# Designing a nanobody against ribosomal protein uL13

Our target was uL13, a protein of the large ribosomal subunit, from the Parcubacteria group.

Here is its sequence: MNRTPRTRTSASSEAEWHVLNADGRILGRLANEAAQLLLGKHRTDARPHTVCPVYVVVTHTDRVAVTGSKETEKTYYRHTGYPGGLKQRTLAEQRRRDSRRIVLDAVAGMLPKNNLRQLRLGHLKLYRGSEHPHAAQVGTTA

And here is the starting nanobody: QVQLVESGGGLVQAGGSLRLSCAASGSDISLYNNGWYRQAPGKQRELVAAIDSDGDIGYADSVKGRFTLSRDNAKNTVYLQMNSLKPEDTAVYYCNVEGYRDYWGQGTQVTVSS

A model of the two together, with the target as the first chain:
């Protein structure tokens, strides 16, 4: 796996942190890269029944790119858990309200649909812009 | 592990107030729907209040105007402010996160005496 734009430094021998900048990245390709990292596909010690200590920070989710007419045609559904609370919105509307859901749903769709998916998604840290609280874990550029 | 821990329950006189907290770990609750449910003895668990990832909030008719749900994303915590409590509000209160599966806390007892 070749990921030239990400910074990779870690103070922990167990935890592995990656940063992906979504600005200008095609959603499907970005999501697949994040999913493969969360599954530990680059690691020799990954196991299908465990969650790898790999964390993925995705920045600039507001600026993730989509192909074709998906901005206006792709539909997101949201249920509030209360009767009559079903919401429907386009990708463009979802971007305005919370673009993190766009990336979250794409990554979730590329993870195995088992008990571990939610735990793996807990290692996915999503931010609309450049700011995030993980500087110590991801380090600074050497 | 995704874990939810409720607190703030207790015994209170009718007309009184309590504030419930649900602290979450292992998942960013701001990305999902969160809710408070309650279950009285011998009854089914019922939804009391819910907040979605946009921050839109809904309430059961029986608690509208008396209960207020809020979420502190920095603390990964959801709250239920319960005012003007009535004996019929007596129940175990559970917080819930609707991720790609449902997660529940252990519950906190609320007892309202007349």
């Amino acid at each position: 796996m070749n990921r030239t734009p990400r910074t990779r430094t870690s103070a922990s021998s167990e935890a592995e942190w990656h940063v992906l900048n979504a600005d200008g990245r095609i959603l499907g390709r970005l999501a697949n890269e994040a999913a493969q990292l969360l599954l530990g596909k680059h690691r020799t010690d990954a196991r299908p029944h465990t969650v790898c200590p790999v964390y993925v920070v995705v920045t600039h989710t507001d600026r993730v790119a989509v192909t074709g007419s998906k901005e206006t045609e792709k539909t997101y559904y949201r249920h509030t858990g209360y009767p009559g609370g079903l919401k429907q919105r386009t990708l463009a509307e979802q971007r305005r309200r919370d673009s993190r859901r766009i990336v979250l749903d794409a990554v979730a769709g590329m993870l195995p649909k088992n008990n571990l998916r939610q735990l793996r998604l807990g290692h996915l840290k999503l931010y609309r812009g450049s700011e995030h609280p993980h500087a110590a874990q991801v380090g600074t550029t050497a | 592990q995704v874990q939810l821990v409720e607190s703030g329950g207790g015994l209170v006189q009718a007309g009184g107030s309590l504030r419930l907290s649900c602290a979450a770990s292992g998942s960013d609750i701001s990305l999902y729907n969160n809710g408070w449910y309650r279950q009285a003895p011998g009854k089914q668990r019922e939804l009391v209040a819910a907040i979605d990832s946009d921050g839109d909030i809904g309430y059961a008719d029986s608690v509208k105007g008396r209960f207020t749900l809020s979420r502190d994303n920095a603390k990964n915590t959801v709250y239920l402010q319960m005012n003007s409590l009535k004996p019929e509000d007596t129940a175990v209160y559970y917080c819930n996160v609707e991720g790609y599966r449902d997660y529940w806390g252990q519950g906190t007892q609320v007892t309202v005496s007349s």

The site had two parts. On one side, target helices presented Arg97, Arg100 and Arg101, alongside Leu104, Asp105, Gln118 and Leu121. On the other, strands carried Arg78, Lys87 and Arg89, with Tyr82 and Pro83 on the loop between them. The nanobody's CDR1 and CDR3 loops mainly met the helices, while its acidic CDR2 reached the strands.

Keep in mind that every structure and binding outcome here came from a model's prediction, and nothing was measured at the bench. Each design was made from, and compared with, the best one so far, which I'll call the template.

## 1. Y100E

Let's begin in CDR3, with Y100E. The binder's Tyr100 hydrogen-bonded to target Asp105, lay against Ala108, Arg117 and Leu121, and shared a backbone hydrogen bond with Gln118.

Predicted binding was greatly reduced. The model could not place the nanobody reliably, so we had no new contacts to inspect. Glutamate probably gave up the ring's packing while bringing a negative charge near Asp105.

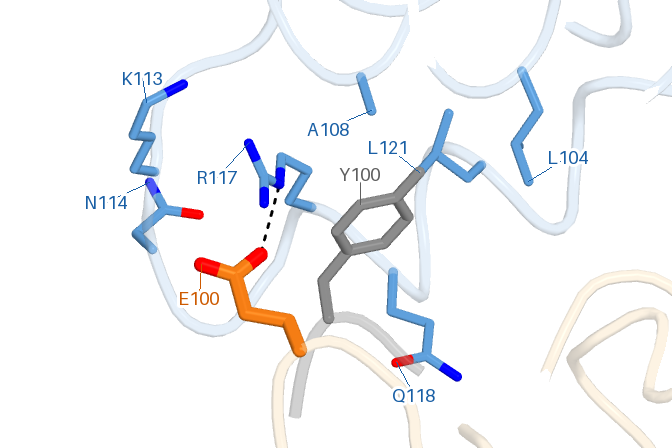
Here we see Y100E near target Arg117, Gln118 and Leu121, with the old side chain gray, the new one orange and target residues blue. Throughout, dashed lines are the polar contacts of just the one model drawn; a bond that most other predictions lack is treated as absent in the text.

## 2. Y32F and Y100F

Next, Y32F and Y100F removed two hydroxyls. Binder Tyr32, in CDR1, rested on target Leu104 and hydrogen-bonded to Gln118, while binder Tyr100 had its bond to target Asp105.

This design was expected to be a weaker binder, and its position was uncertain. Both rings remained, which suggests that at least one hydroxyl mattered, though we can't say which.

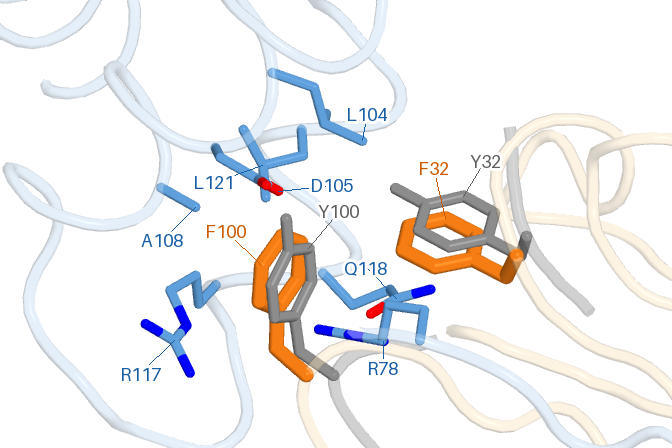
Y32F and Y100F appear with target Leu104, Asp105 and Gln118.

## 3. Y32W

What about a larger ring? Y32W replaced the CDR1 tyrosine that touched target Leu104 and Gln118.

The mutation was predicted to destabilize the complex, and no dependable arrangement emerged. Tryptophan may have been too bulky, or unable to reproduce tyrosine's hydrogen bond.

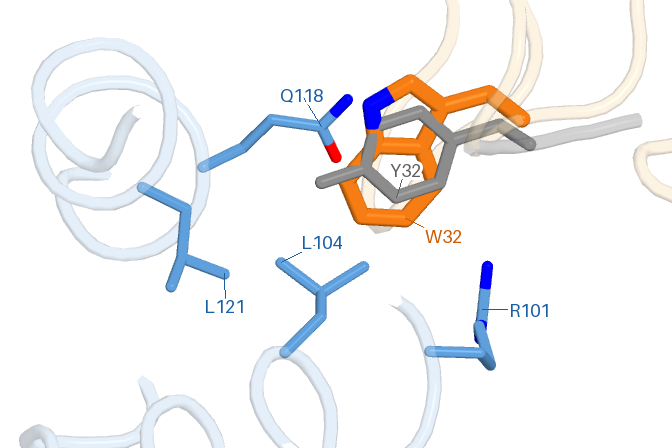
Y32W is shown among target Arg101, Leu104, Gln118 and Leu121.

## 4. S30K and Y100R

S30K and Y100R added two positive charges. In CDR1, Ser30 had hydrogen-bonded to target Arg100; in CDR3, Tyr100 had contacted target Asp105 and Arg117, among others.

By the model, this nanobody was far less likely to bind, with no trustworthy placement. Both new side chains might have been repelled by target arginines, but losing the tyrosine could also account for the result.

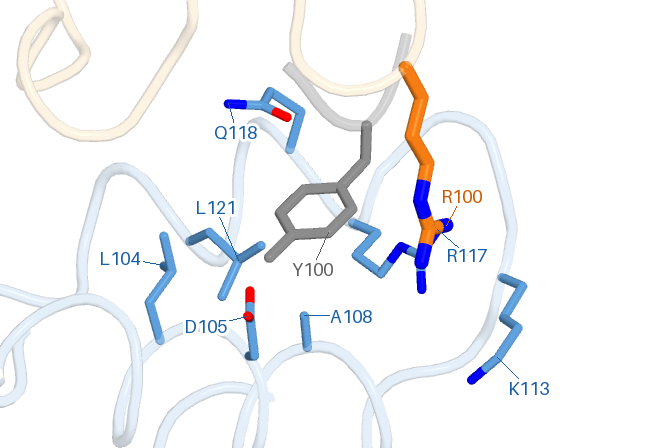
Y100R is laid onto the template's pose, beside target Asp105, Arg117 and Leu121.

## 5. D52N and Y103W

Now consider D52N with Y103W. Asp52, in CDR2, formed a salt bridge with target Lys87 and touched Arg78 and Thr80. Tyr103, in CDR3, leaned on target Gln118.

The pair was predicted to destabilize the complex severely, leaving its geometry unresolved. Asparagine keeps roughly aspartate's shape without its charge, so a lost salt bridge is plausible. The larger ring could have contributed too.

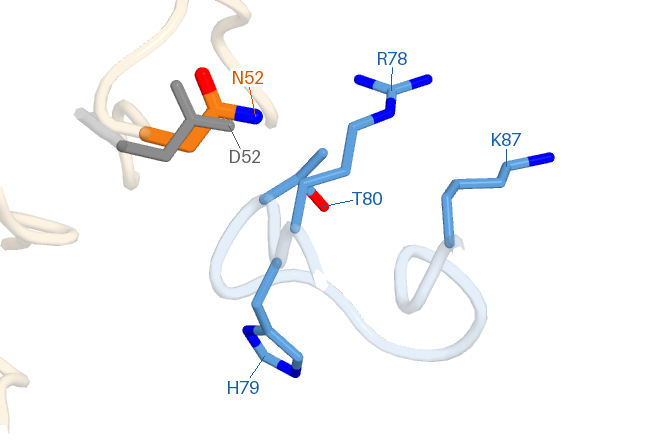
D52N appears with target Arg78, Thr80 and Lys87.

## 6. Y32S and Y100H

Y32S and Y100H exchanged two binder tyrosines for smaller residues. The first had packed against target Leu104, the second against Ala108, Arg117 and Leu121.

A much weaker binder was expected, and the model settled on no convincing pose. Serine has no ring and histidine has a shorter reach, so both packing and hydrogen bonding probably suffered.

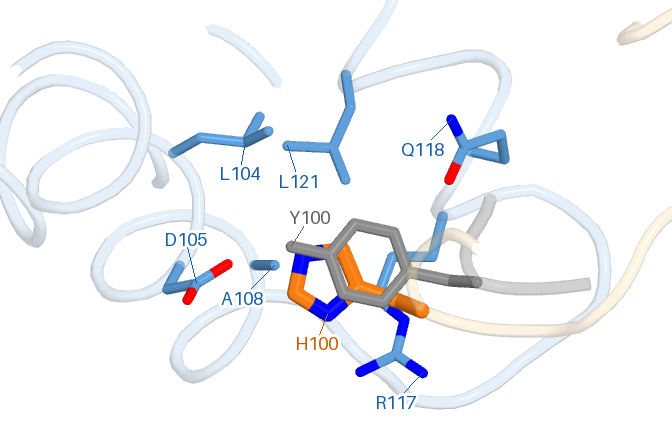
Y100H is drawn with target Asp105, Ala108, Arg117 and Leu121.

## 7. D56L and Y100D

D56L replaced a CDR2 aspartate that paired with target Lys87, and Y100D replaced the CDR3 tyrosine bonded to target Asp105.

Predicted binding fell sharply, and there were no reliable contacts to read. The design may have paid for a missing salt bridge, a missing ring, or two acids placed together. Our template was still the starting nanobody.

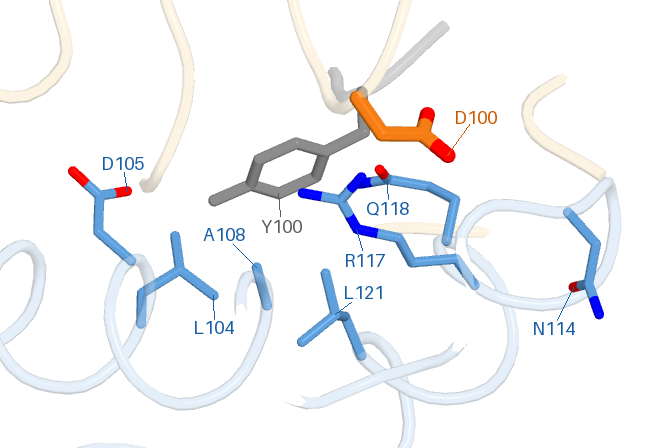
Y100D sits near target Asp105, Arg117 and Leu121.

## 8. G58W

With G58W, the smallest residue became the largest. Gly58, in CDR2, had made no consistent contact with the target.

This mutation was predicted to stabilize the complex, and the design became the template. The tryptophan packed against target Tyr82 and Pro83. Nearby, binder Asp52 gained packing and a hydrogen bond with Tyr82 while losing contact with target Arg78, and binder Asp54 gained a salt bridge to target Lys87. Aromatic rings pack well against tyrosine and proline, so the likely benefit was covering unused surface on that loop.

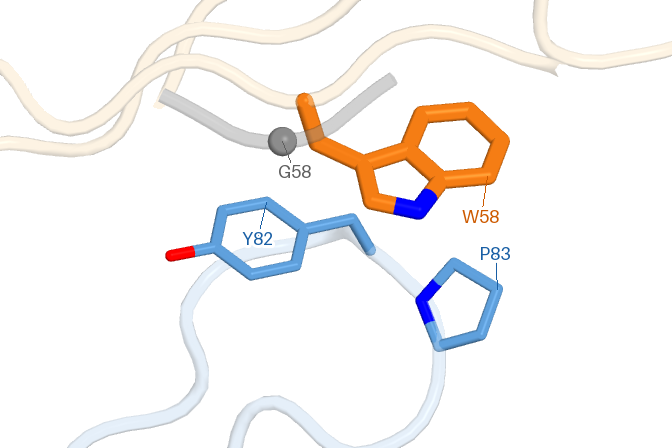
G58W is shown beside target Tyr82 and Pro83.

## 9. G99S

Back in CDR3, G99S added a small polar side chain where glycine had only grazed target Gln118.

Predicted binding was essentially unchanged, and the template kept its glycine. The serine hydrogen-bonded to Gln118, but binder Tyr32 lost its packing against that residue, and binder Tyr100 lost its backbone bond to it. The gain and losses apparently cancelled.

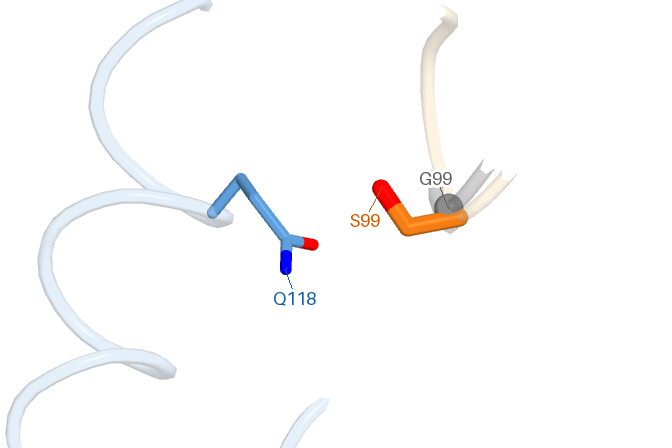
G99S appears next to target Gln118.

## 10. W58G and G99D

W58G removed the CDR2 tryptophan from target Tyr82 and Pro83, while G99D put an acid where CDR3 had brushed target Gln118.

The model judged this design far less likely to bind and could not position it with confidence. Undoing the tryptophan's packing presumably cost something, but we can't separate out the aspartate's share.

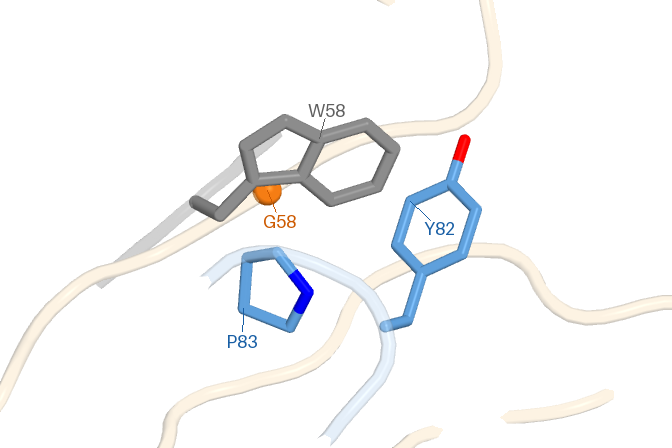
W58G is drawn with target Tyr82 and Pro83.

## 11. S53D

S53D gave CDR2 another acid, in place of a serine that hydrogen-bonded to target Arg78.

Predicted binding was reduced. Yet the aspartate packed against Arg78 and formed salt bridges with both it and target Arg101, so the contacts don't explain the outcome. One possibility is the cost of crowding another charge into an already acidic loop.

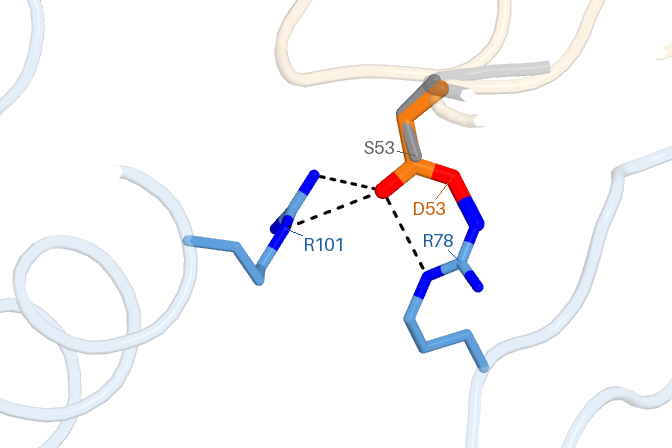
S53D is shown with target Arg78 and Arg101.

## 12. Y100H

Here Y100H came alone, changing the CDR3 tyrosine that bonded to target Asp105 and lay against Ala108, Arg117 and Leu121.

It was predicted to destabilize the complex greatly. Histidine kept the backbone bond to target Gln118 and touched that residue and Leu121, but no longer engaged Asp105, Ala108 or Arg117. That suggests the position needed tyrosine's full reach.

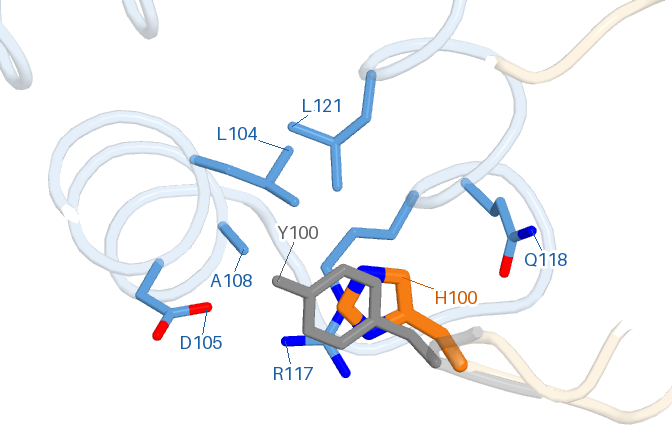
Y100H appears among target Asp105, Ala108, Gln118 and Leu121.

## 13. G99L

G99L put a hydrophobic side chain on the CDR3 glycine that skimmed target Gln118.

The result was expected to be a weaker binder. Leucine made only glancing contacts with target Arg101, Leu104 and Gln118. Since serine had been tolerated, perhaps the extra bulk strained the loop without earning much packing.

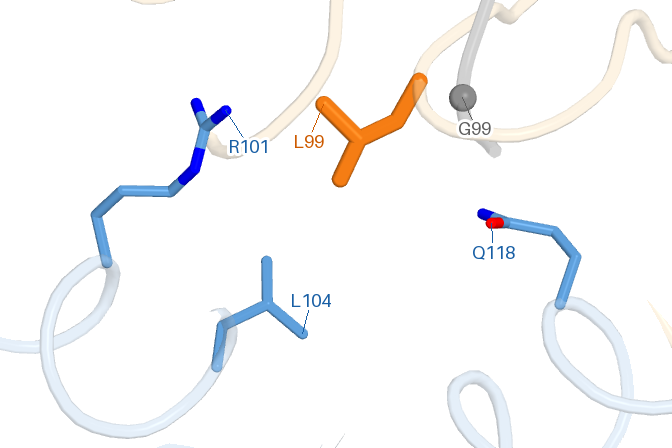
G99L is drawn near target Arg101, Leu104 and Gln118.

## 14. D56W

D56W brought a second tryptophan into CDR2. In this template, binder Asp56 formed salt bridges with target Lys87 and Arg97.

Predicted binding dropped steeply. The new ring touched target Tyr82, but both bridges disappeared. Binder Asp52 also lost its contacts with Tyr82, and binder Asp54 its bridge to Lys87. The added packing seemingly could not repay the disruption of this charged network.

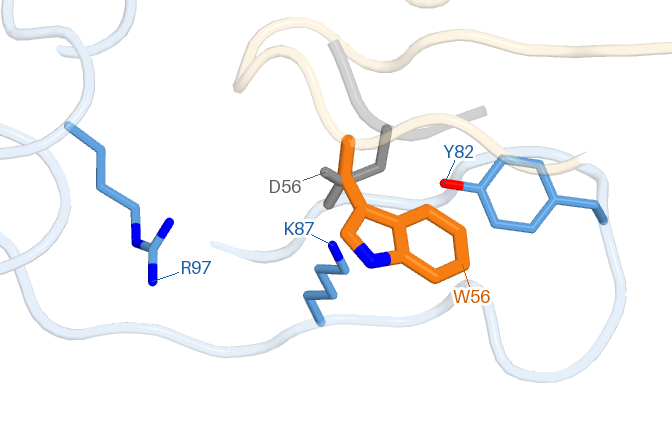
D56W is shown with target Tyr82, Lys87 and Arg97.

## 15. G26R and S27T

Over in CDR1, G26R and S27T changed two neighbors. Gly26 had lightly brushed target Gln118 and Gly122, and binder Ser27 had hydrogen-bonded to Gln118.

Predicted binding improved, and both mutations entered the template. The arginine packed against target Leu119, and the threonine preserved the hydrogen bond. The binder's framework Val2 gained contact with Gln118, while its Tyr32 lost packing there. Extra packing may explain the gain, though neither mutation was tried alone.

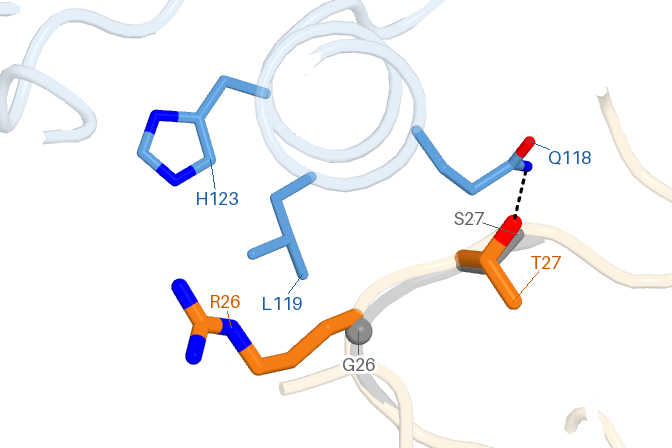
G26R and S27T appear with target Gln118, Leu119 and His123.

## What this target wants from a binder

The best design carried G26R, S27T and G58W. It was expected to be a much stronger binder than the starting nanobody, although the model was only moderately confident of its interface.

Here is its sequence: QVQLVESGGGLVQAGGSLRLSCAASRTDISLYNNGWYRQAPGKQRELVAAIDSDGDIWYADSVKGRFTLSRDNAKNTVYLQMNSLKPEDTAVYYCNVEGYRDYWGQGTQVTVSS

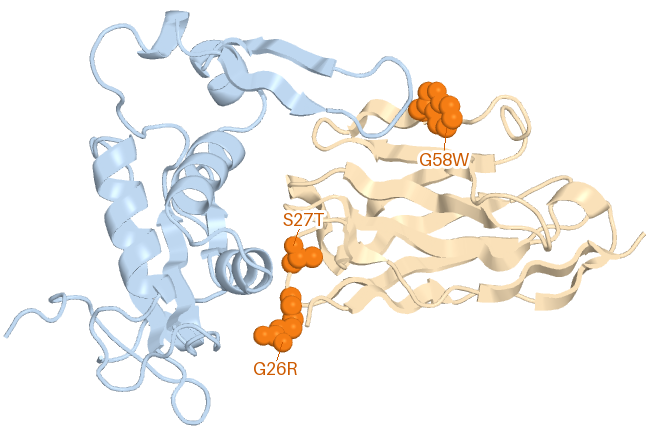
The whole final complex is shown with the target pale blue, the binder pale orange, and the G26R, S27T and G58W side chains as orange spheres.

So what should you take away? Against the target's helices, the predictions favored tyrosines at binder positions 32 and 100, each combining packing with hydrogen bonding. Opposite target Lys87, Arg89 and Arg97, they favored keeping the CDR2 aspartates at 52, 54 and 56, although only 56 was changed alone. Binder Asp28, Ser30 and Leu31 held target Arg100, but their individual importance went untested.

The predicted gains came from extending that core: a large aromatic at binder position 58 against target Tyr82 and Pro83, and arginine at 26 together with threonine at 27 beside target Gln118 and Leu119.

Finally, the predictions favored keeping binder position 99 small and position 53 a serine. They argued against replacing those two tyrosines, trading salt bridges for hydrophobic bulk, or adding an acid simply because the target is basic.